# Mutating a minibinder against restriction endonuclease subunit M

The target was restriction endonuclease subunit M.

Target sequence: MIKMQELLSFVDLQLKQNQSDVVHDILAFLAGQMIEFNKTKNEEIKGFLKWFEREIGAEIDALTNKTAIKEYHEHSFEHLLDILKKNKNKISIAPSDRKKQELLEKHFAKSMVLLEPLKGKIKATDELIDEIVYKLYGLTDEEIGVVEGKNEGTI

Starting binder sequence: MREERKERVKLVKILKKKIRKILYNNDDDDDDDDDDDDYVKKFLDLIDFFKFKLKNLLYQNKKKK

Predicted structure:
Amino acid sequence: MIKMQELLSFVDLQLKQNQSDVVHDILAFLAGQMIEFNKTKNEEIKGFLKWFEREIGAEIDALTNKTAIKEYHEHSFEHLLDILKKNKNKISIAPSDRKKQELLEKHFAKSMVLLEPLKGKIKATDELIDEIVYKLYGLTDEEIGVVEGKNEGTI
Amino acid sequence: MREERKERVKLVKILKKKIRKILYNNDDDDDDDDDDDDYVKKFLDLIDFFKFKLKNLLYQNKKKK
Repeated sequence: MIKMQELLSFVDLQLKQNQSDVVHDILAFLAGQMIEFNKTKNEEIKGFLKWFEREIGAEIDALTNKTAIKEYHEHSFEHLLDILKKNKNKISIAPSDRKKQELLEKHFAKSMVLLEPLKGKIKATDELIDEIVYKLYGLTDEEIGVVEGKNEGTI
Repeated sequence: MREERKERVKLVKILKKKIRKILYNNDDDDDDDDDDDDYVKKFLDLIDFFKFKLKNLLYQNKKKK
């Protein structure tokens, strides 16, 4: 992103000017942002899953493929619905019922409206922290490639 | 790949795992006094510690040739 490149250029300038304390402060801010983003993400996931258990009349921990349910935000609504169909005998709703599907999809979509931008912010901030750390430690592009698993002697 | 690069890469990989544990910590939601500043301090201490370890590794490698 344009803001990422501007910040990374600023970090380069600060390191060239021997201002590692400014870089340290930038890392502190980004860490705080990461903690807040993850807190907000986890709160939404807990809220959705608690609502979801009430709606389906079952505890997620008693269902098959419970990990994919807990990670619903990594998959499509159709994936979540397929899991419910496979757990048909353990839940209180009929997963084939159109009205139930529409209700579940509505809440899934509302959750994803919050989670998709938040996941993007987490990913971007995590990458930014990594880039700043590499600069702070003076890693070469080769070393960075190996650290990130992009350069295992290929090419 | 030189041995010193292998050691630096290894340390940074370890650091990244530790950073993720601090910043993505999902296991302490019930700690009532978990201040975000405490996790930020842990993160910064970790950054400083590994910076020191990397400097010492580079210095030792220069002494060896």

All structures, and all judgments of how a mutation affected binding, were computed rather than measured.

## p.Arg8Leu + p.Asp29Asn

Edited by p.Arg8Leu + p.Asp29Asn, the binder was predicted to bind less strongly, so the starting design remained the parent sequence, the one on which further mutations were made. Arg8, in the binder's first helix, had formed a salt bridge with target Glu143 and a hydrogen bond to the backbone of target Gly138. Leucine instead lay against target Tyr137 and Leu139. Binder Arg5 took over the polar contacts but gave up its own salt bridge with target Glu142. Since binder loop residue 29 had no lasting contact in either form, position 8 was the likelier cause.

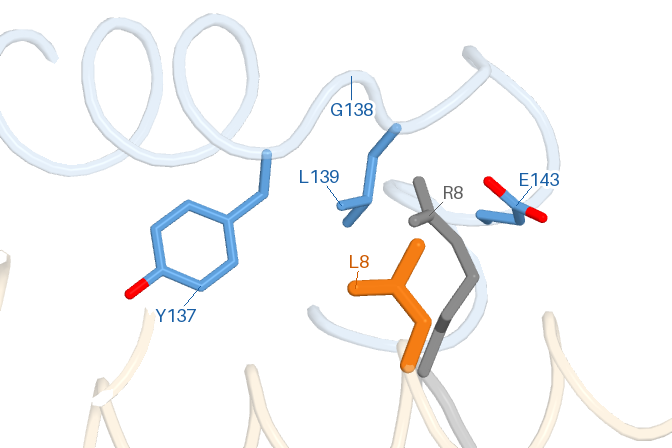
The p.Arg8Leu site, with the old side chain gray, the new one orange, and target Tyr137, Gly138, Leu139 and Glu143 blue. Here and below, any dashes link polar atoms that lie close in one sampled model; a bond that most other predictions lack is treated as absent in the text.

## p.Arg5His + p.Val40Thr + p.Leu54Met

As far as predicted binding went, p.Arg5His + p.Val40Thr + p.Leu54Met was neutral and was not carried forward. Binder His5 exchanged the salt bridge with target Glu142 for a hydrogen bond to Glu143. In the binder's second helix, Thr40 still met target Ala28 but no longer Ala31, while Met54 preserved the contact with target Tyr137. Threonine's close resemblance to valine in shape may explain why it was tolerated.

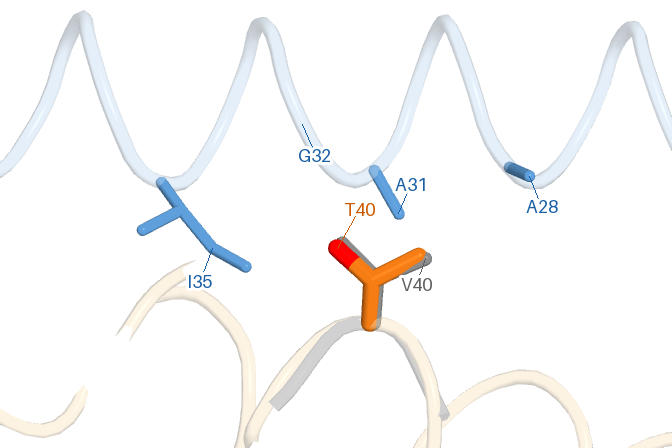
The p.Val40Thr site beside target Ala28, Ala31, Gly32 and Ile35.

## p.Leu15Phe + p.Leu44Phe + p.Ile47Leu

The affinity of the p.Leu15Phe + p.Leu44Phe + p.Ile47Leu design was estimated to be far below that of the parent sequence. Binder Leu15 and Ile47 had both engaged target Tyr137, and binder Leu44 had rested against target His24 and Ala28. The design could not be placed reliably on the target and was dropped. Its added rings may have crowded the interface, but there were no new contacts to confirm this.

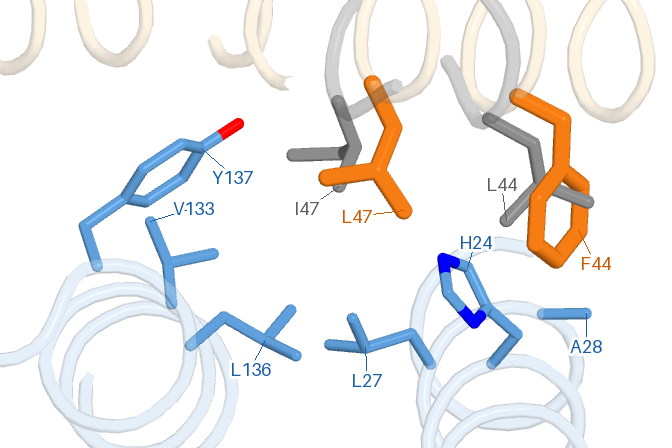
The p.Ile47Leu and p.Leu44Phe sites with target His24, Leu27, Ala28, Val133, Leu136 and Tyr137.

## p.Leu15Tyr + p.Lys16Gln + p.Leu23Ala

With p.Leu15Tyr + p.Lys16Gln + p.Leu23Ala in its first helix, the binder was expected to bind much less strongly, and the parent sequence stood. Binder Lys16 had paired with target Asp130, while binder Leu23 had covered target Ala31, Met34 and Ile35. Glutamine lacks the charge for the first role and alanine the reach for the second, and binder Tyr15 added bulk where leucine had met target Tyr137. No dependable complex emerged, and any of these changes could have contributed.

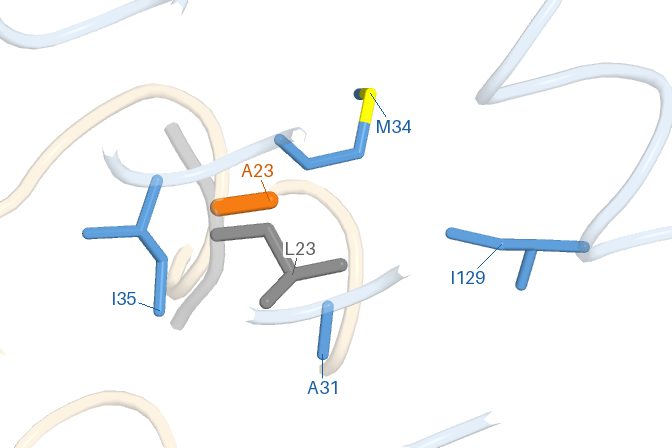
The p.Leu23Ala site with target Ala31, Met34, Ile35 and Ile129.

## p.Val9His + p.Leu23Tyr + p.Phe43Tyr

For modelled binding, p.Val9His + p.Leu23Tyr + p.Phe43Tyr was severely detrimental and was discarded. Binder Val9 had touched target Glu143, Val146 and Val147. Binder Phe43 had sat against target Leu27, Ala31 and Ile129, sharing Ala31 with binder Leu23. Each replacement was larger and more polar, which probably suited these mostly hydrophobic surfaces poorly, although the new binding geometry was too uncertain to inspect.

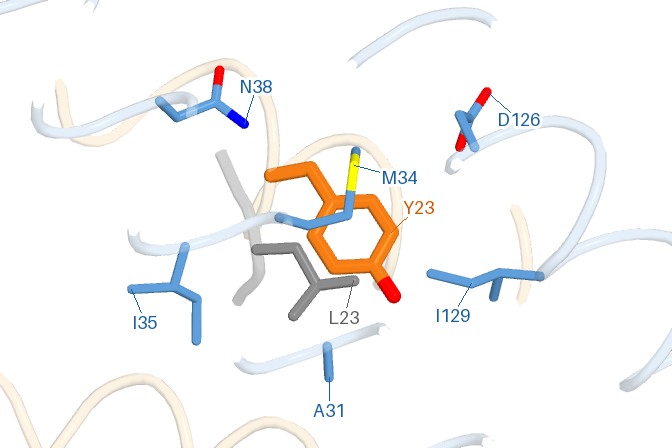
The p.Leu23Tyr site with target Ala31, Met34, Ile35, Asn38, Asp126 and Ile129.

## p.Arg5Gln + p.Arg20Lys

The estimated affinity of the p.Arg5Gln + p.Arg20Lys design was higher than that of the parent sequence, and both first-helix mutations were carried forward. Binder Gln5 stayed against target Glu143 without the former salt bridge to Glu142, and binder Met1 now settled onto target Glu142 and Val146. Binder Lys20 only grazed target Asp126, whereas arginine had made no lasting contact. The shorter residue at position 5 may have made room for Met1, but neither mutation was tested alone.

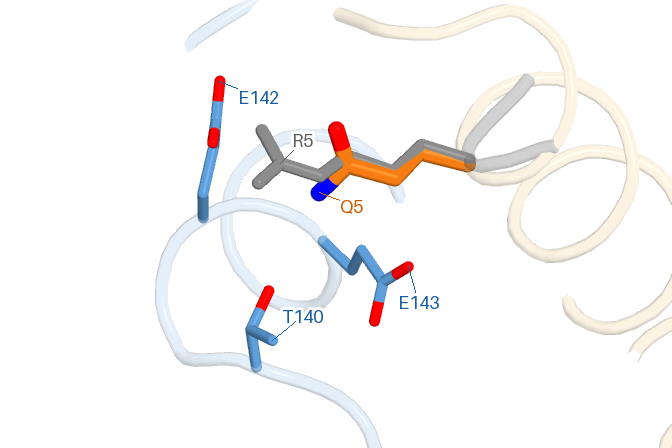
The p.Arg5Gln site near target Thr140, Glu142 and Glu143.

## p.Tyr24His + p.Tyr39His + p.Phe43Tyr

Once edited by p.Tyr24His + p.Tyr39His + p.Phe43Tyr, the binder was predicted to bind far less strongly, and the design was set aside. Binder Tyr24 had spanned target Met34, Asn38 and Ile122, of which histidine kept only Met34, adding a hydrogen bond to Asp126. Binder His39 scarcely reached target Ile35. Binder Tyr43 retained phenylalanine's contacts and hydrogen-bonded to the backbone of target Leu27. The new polar bonds apparently did not repay the reduced packing or the cost of burying a hydroxyl.

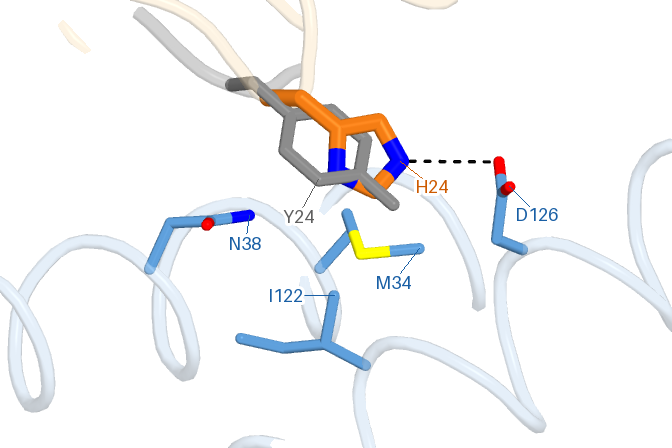
The p.Tyr24His site with target Met34, Asn38, Ile122 and Asp126.

## p.Tyr24Met + p.Leu44Trp + p.Ile47Leu

In terms of computed binding, p.Tyr24Met + p.Leu44Trp + p.Ile47Leu was strongly detrimental and was not kept. Binder Met24 touched target Asp126 in place of Ile122, while binder Trp44 and Leu47 kept their predecessors' partners. Farther away, binder Met1 left target Glu142 and binder Arg8 lost its bond to target Gly138. These modest shifts did not explain so large a decline, though tryptophan may have been too bulky beside target Leu27 and Ala28.

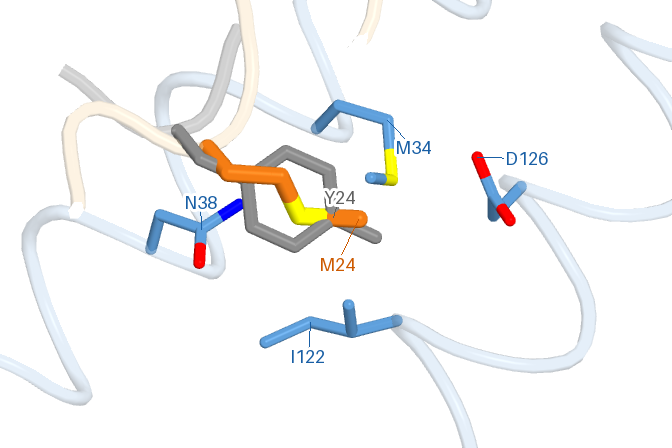
The p.Tyr24Met site with target Met34, Asn38, Ile122 and Asp126.

## p.Val12Ile + p.Val40Met + p.Ile47Ser

The p.Val12Ile + p.Val40Met + p.Ile47Ser design had a much lower estimated affinity than the parent sequence, which was retained. Binder Ile12 added target Tyr137 to its contacts with Leu139 and Val147, but binder Met40 lost target Ala31. Binder Ser47 gained a hydrogen bond to target His24 and kept the backbone bond with Tyr137, yet no longer packed against that residue. Thinner hydrophobic contact along the second helix was a plausible cause.

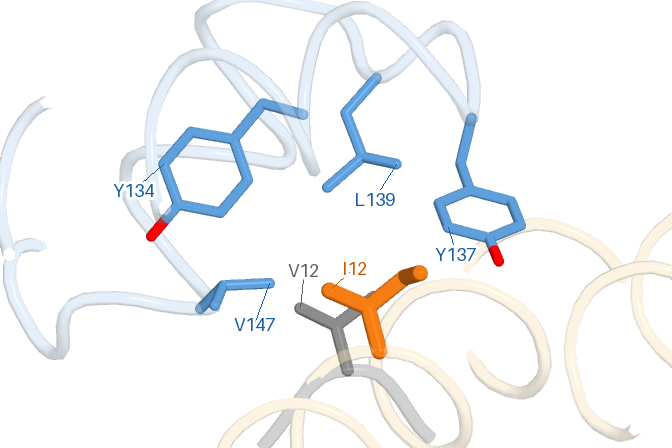
The p.Val12Ile site among target Tyr134, Tyr137, Leu139 and Val147.

## p.Gln5Ala + p.Val40Leu + p.Leu54Ala

Carrying p.Gln5Ala + p.Val40Leu + p.Leu54Ala, the binder was expected to bind much more weakly, so the mutations were dropped. Binder Ala5 and Ala54 still met target Glu143 and Tyr137, respectively, with less surface to offer. Binder Leu40 kept target Ala31 but shifted from Ala28 to Ile35, and binder Met1 lost target Glu142 and Val146. A longer side chain opposite the small target alanines may have disturbed how the helices sat.

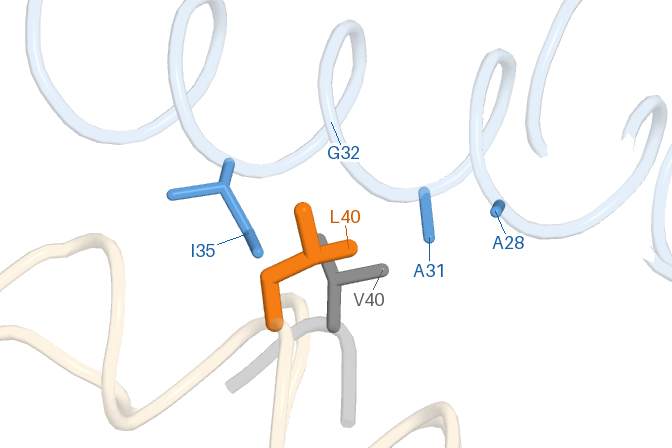
The p.Val40Leu site beside target Ala28, Ala31, Gly32 and Ile35.

## p.Lys13Trp + p.Lys16Met + p.Phe50Gln

As far as predicted binding went, p.Lys13Trp + p.Lys16Met + p.Phe50Gln was detrimental and was not adopted. Binder Lys13 and Lys16 had formed salt bridges with target Glu152 and Asp130, respectively. In their place, Trp13 lay against target Val147 and Ile155, and Met16 against target Asp130, Val133 and Tyr134. Binder Gln50 only brushed target Tyr137, where phenylalanine had made fuller contact. The added nonpolar surface seemed a poor exchange for charge pairing and aromatic packing.

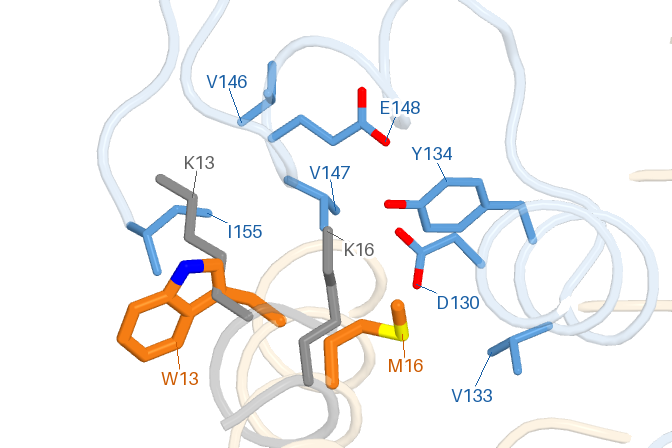
The p.Lys16Met and p.Lys13Trp sites with target Asp130, Val133, Tyr134, Val147 and Ile155.

## p.Arg8His + p.Lys16Arg

The affinity of the p.Arg8His + p.Lys16Arg design was estimated to be lower than that of the parent sequence, which stayed in place. Binder His8 hardly reached target Glu143, losing arginine's salt bridge and its bond to target Gly138. Binder Arg16 preserved lysine's polar links to target Asp130 and Tyr134 but left Val147. Both positions gave something up, so the decline could not be assigned to either.

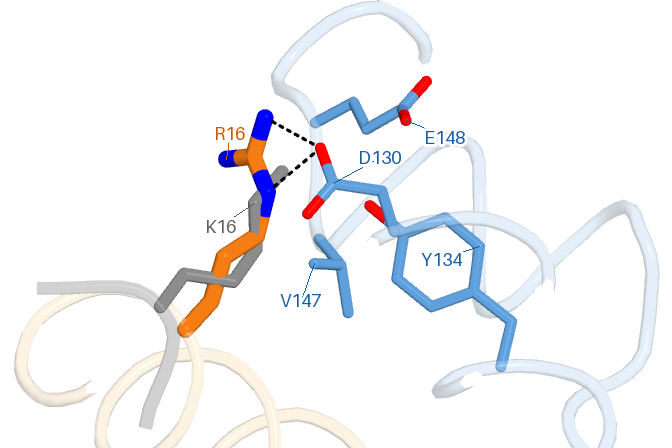
The p.Lys16Arg site with target Asp130, Tyr134, Val147 and Glu148.

## p.Met1Val + p.Leu23Gln

After p.Met1Val + p.Leu23Gln, the binder was predicted to bind far less strongly, and the design went no further. No trustworthy arrangement on the target was found. Binder Met1 had lain on target Glu142 and Val146, and binder Leu23 on target Ala31, Met34 and Ile35. An amide facing that nonpolar patch was a likely liability, although the shorter N-terminal side chain could also have mattered.

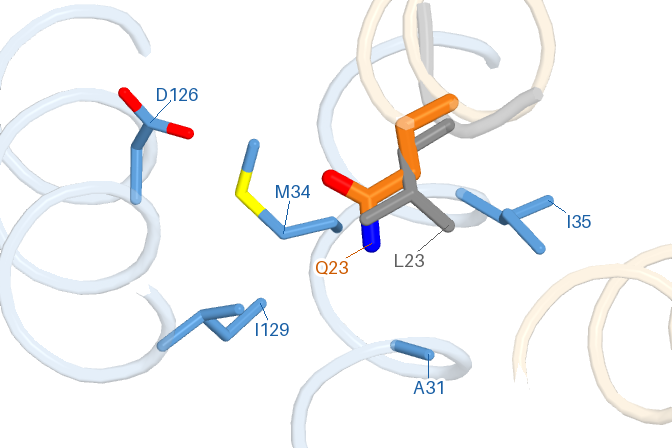
The p.Leu23Gln site with target Ala31, Met34, Ile35, Asp126 and Ile129.

## p.Arg8His + p.Tyr39Lys

For computed binding, p.Arg8His + p.Tyr39Lys was neutral, leaving the parent sequence unchanged. This time binder His8 hydrogen-bonded to target Glu143, perhaps partly replacing the salt bridge. Binder Lys39 maintained tyrosine's contact with target Ile35, presumably through its aliphatic stem. Histidine was therefore tolerable at position 8 in this setting, which suggested that p.Lys16Arg had contributed to the earlier decline.

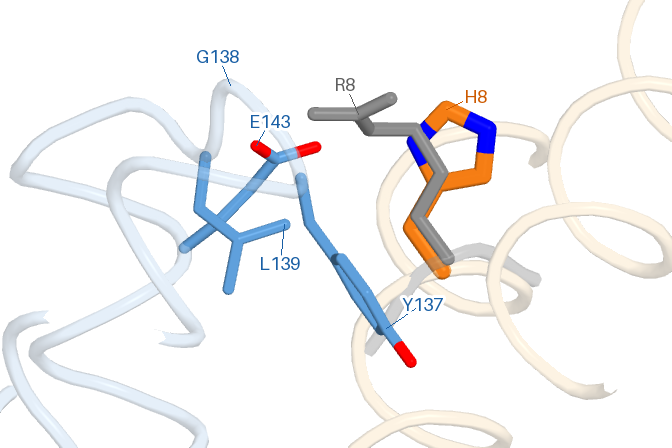
The p.Arg8His site near target Tyr137, Gly138, Leu139 and Glu143.

## p.Lys16Tyr + p.Leu23Glu

The estimated affinity of the p.Lys16Tyr + p.Leu23Glu design fell far short of that of the parent sequence, and it was discarded. It yielded no reliable complex, leaving only the old contacts as a guide. Tyrosine removed the binder's positive charge opposite target Asp130, while glutamate put a carboxylate where leucine had met target Ala31, Met34 and Ile35. Stripping water from that charge would probably have been costly.

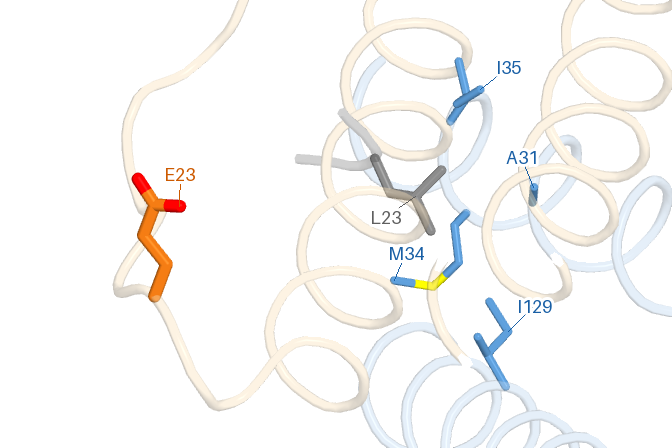
The p.Leu23Glu site, overlaid on the pose of the parent sequence, with target Ala31, Met34, Ile35 and Ile129.

## p.Val9Leu + p.Lys13Glu + p.Asp28Glu

Edited by p.Val9Leu + p.Lys13Glu + p.Asp28Glu, the binder was expected to bind less strongly, and the mutations were not kept. Binder Leu9 retained valine's partners, and binder loop residue 28 still had no lasting target contact. Binder Glu13 lost both target Val147 and the salt bridge to Glu152, merely skimming Lys150. Charge reversal beside this acidic stretch of the target was the most evident explanation, though it was not isolated.

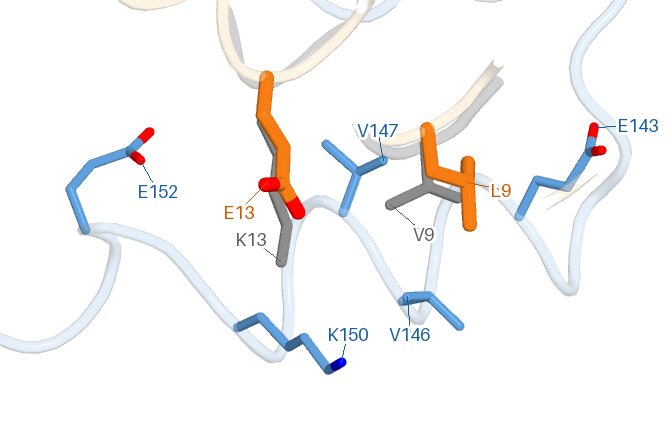
The p.Val9Leu and p.Lys13Glu sites with target Glu143, Val146, Val147, Lys150 and Glu152.

## p.Asp36Thr + p.Phe50Tyr + p.Lys51Gln

As far as predicted binding went, p.Asp36Thr + p.Phe50Tyr + p.Lys51Gln was beneficial, and these second-helix mutations entered the parent sequence. Binder Asp36 had sat close to the like charge of target Glu36. Threonine instead hydrogen-bonded to that glutamate and nestled against target Gly32 and Ile35. Binder Tyr50 and Gln51 stayed on target Tyr137, although position 51 lost target Leu136 and binder Lys13 lost its salt bridge to target Glu152. Turning a repulsion into a hydrogen bond probably helped, but the gain belonged to the combination.

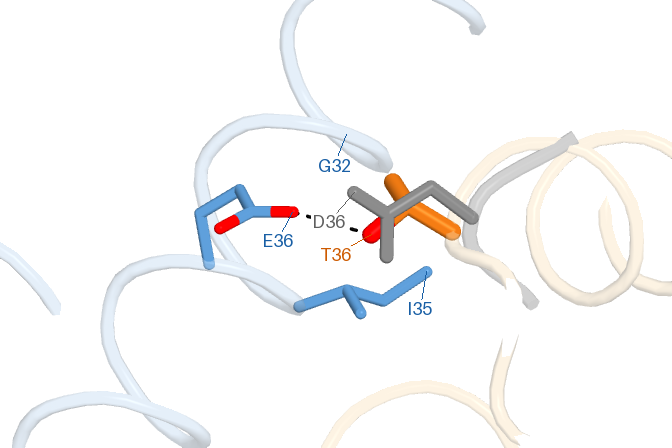
The p.Asp36Thr site beside target Gly32, Ile35 and Glu36.

## p.Met1Leu + p.Ile22Val

The affinity of the p.Met1Leu + p.Ile22Val design was estimated to be close to that of the parent sequence, which it did not replace. Binder Leu1 reproduced methionine's contacts with target Glu142 and Val146, and binder residue 22 only grazed target Ile35 in either form. These peripheral positions appeared to accept conservative hydrophobic exchanges.

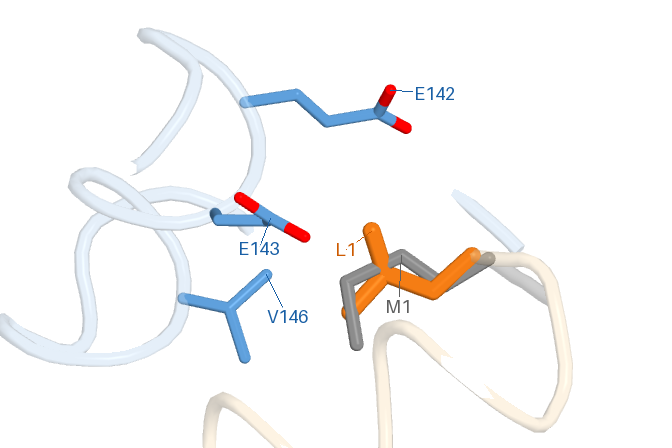
The p.Met1Leu site near target Glu142, Glu143 and Val146.

## p.Val9Lys + p.Val40Ile + p.Phe43Arg

With p.Val9Lys + p.Val40Ile + p.Phe43Arg, the binder was predicted to bind much less strongly, and the design was dropped. Its position on the target could not be established. Binder Val9 had covered target Val146 and Val147 as well as Glu143, and binder Phe43 had faced target Leu27, Ala31 and Ile129. Charged side chains probably suited these largely nonpolar sites poorly, and binder Ile40 may have crowded target Ala28 and Ala31.

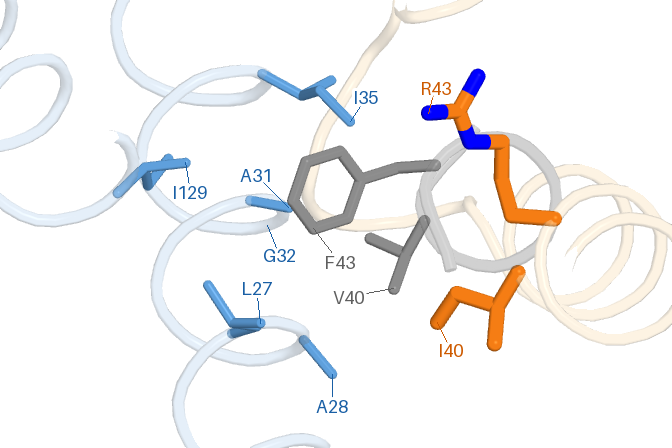
The p.Phe43Arg and p.Val40Ile sites, overlaid on the pose of the parent sequence, with target Leu27, Ala28, Ala31, Gly32, Ile35 and Ile129.

## The resulting binder and the target's preferences

The best design overall carried p.Arg5Gln + p.Arg20Lys + p.Asp36Thr + p.Phe50Tyr + p.Lys51Gln. It was predicted to bind more strongly than the starting binder, with a confidently modelled interface.

Final binder sequence: MREEQKERVKLVKILKKKIKKILYNNDDDDDDDDDTDDYVKKFLDLIDFYQFKLKNLLYQNKKKK

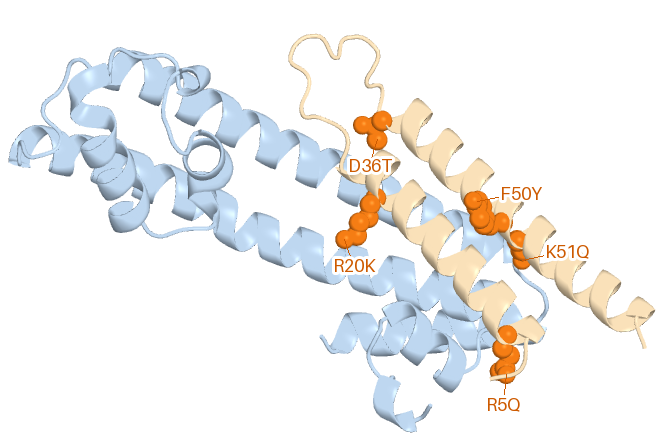
The whole final complex, with the target pale blue, the binder pale orange, and side chains that differ from the start as orange spheres.

The predictions favored hydrophobic binder residues over the target surface formed by Leu27, Ala28, Ala31, Met34, Ile35 and Ile129: leucine at 23 and 44, a valine-sized residue at 40 and phenylalanine at 43, with Tyr24 extending to target Ile122. Binder Leu15, Ile47, Tyr50, Gln51 and Leu54 surrounded target Tyr137, while binder Val9 and Val12 covered target Val147 and its neighbors.

Around these patches, the predictions favored partners for the target's acidic groups: binder Lys16 for target Asp130, arginine or another hydrogen-bond donor at binder position 8 for target Glu143, and uncharged binder Thr36 for target Glu36. Not every salt bridge was needed, since each improved design lost one.

Designs fared poorly when they replaced binder Lys16, Leu23, Tyr24, Phe43 or Ile47, enlarged binder residues 15, 40 or 44, or made binder residue 13 acidic. Because mutations always came in groups, these preferences remained inferences. Taken together, the predictions favored keeping the nonpolar core closely fitted, without added bulk or charge, and adjusting the polar residues at its rim.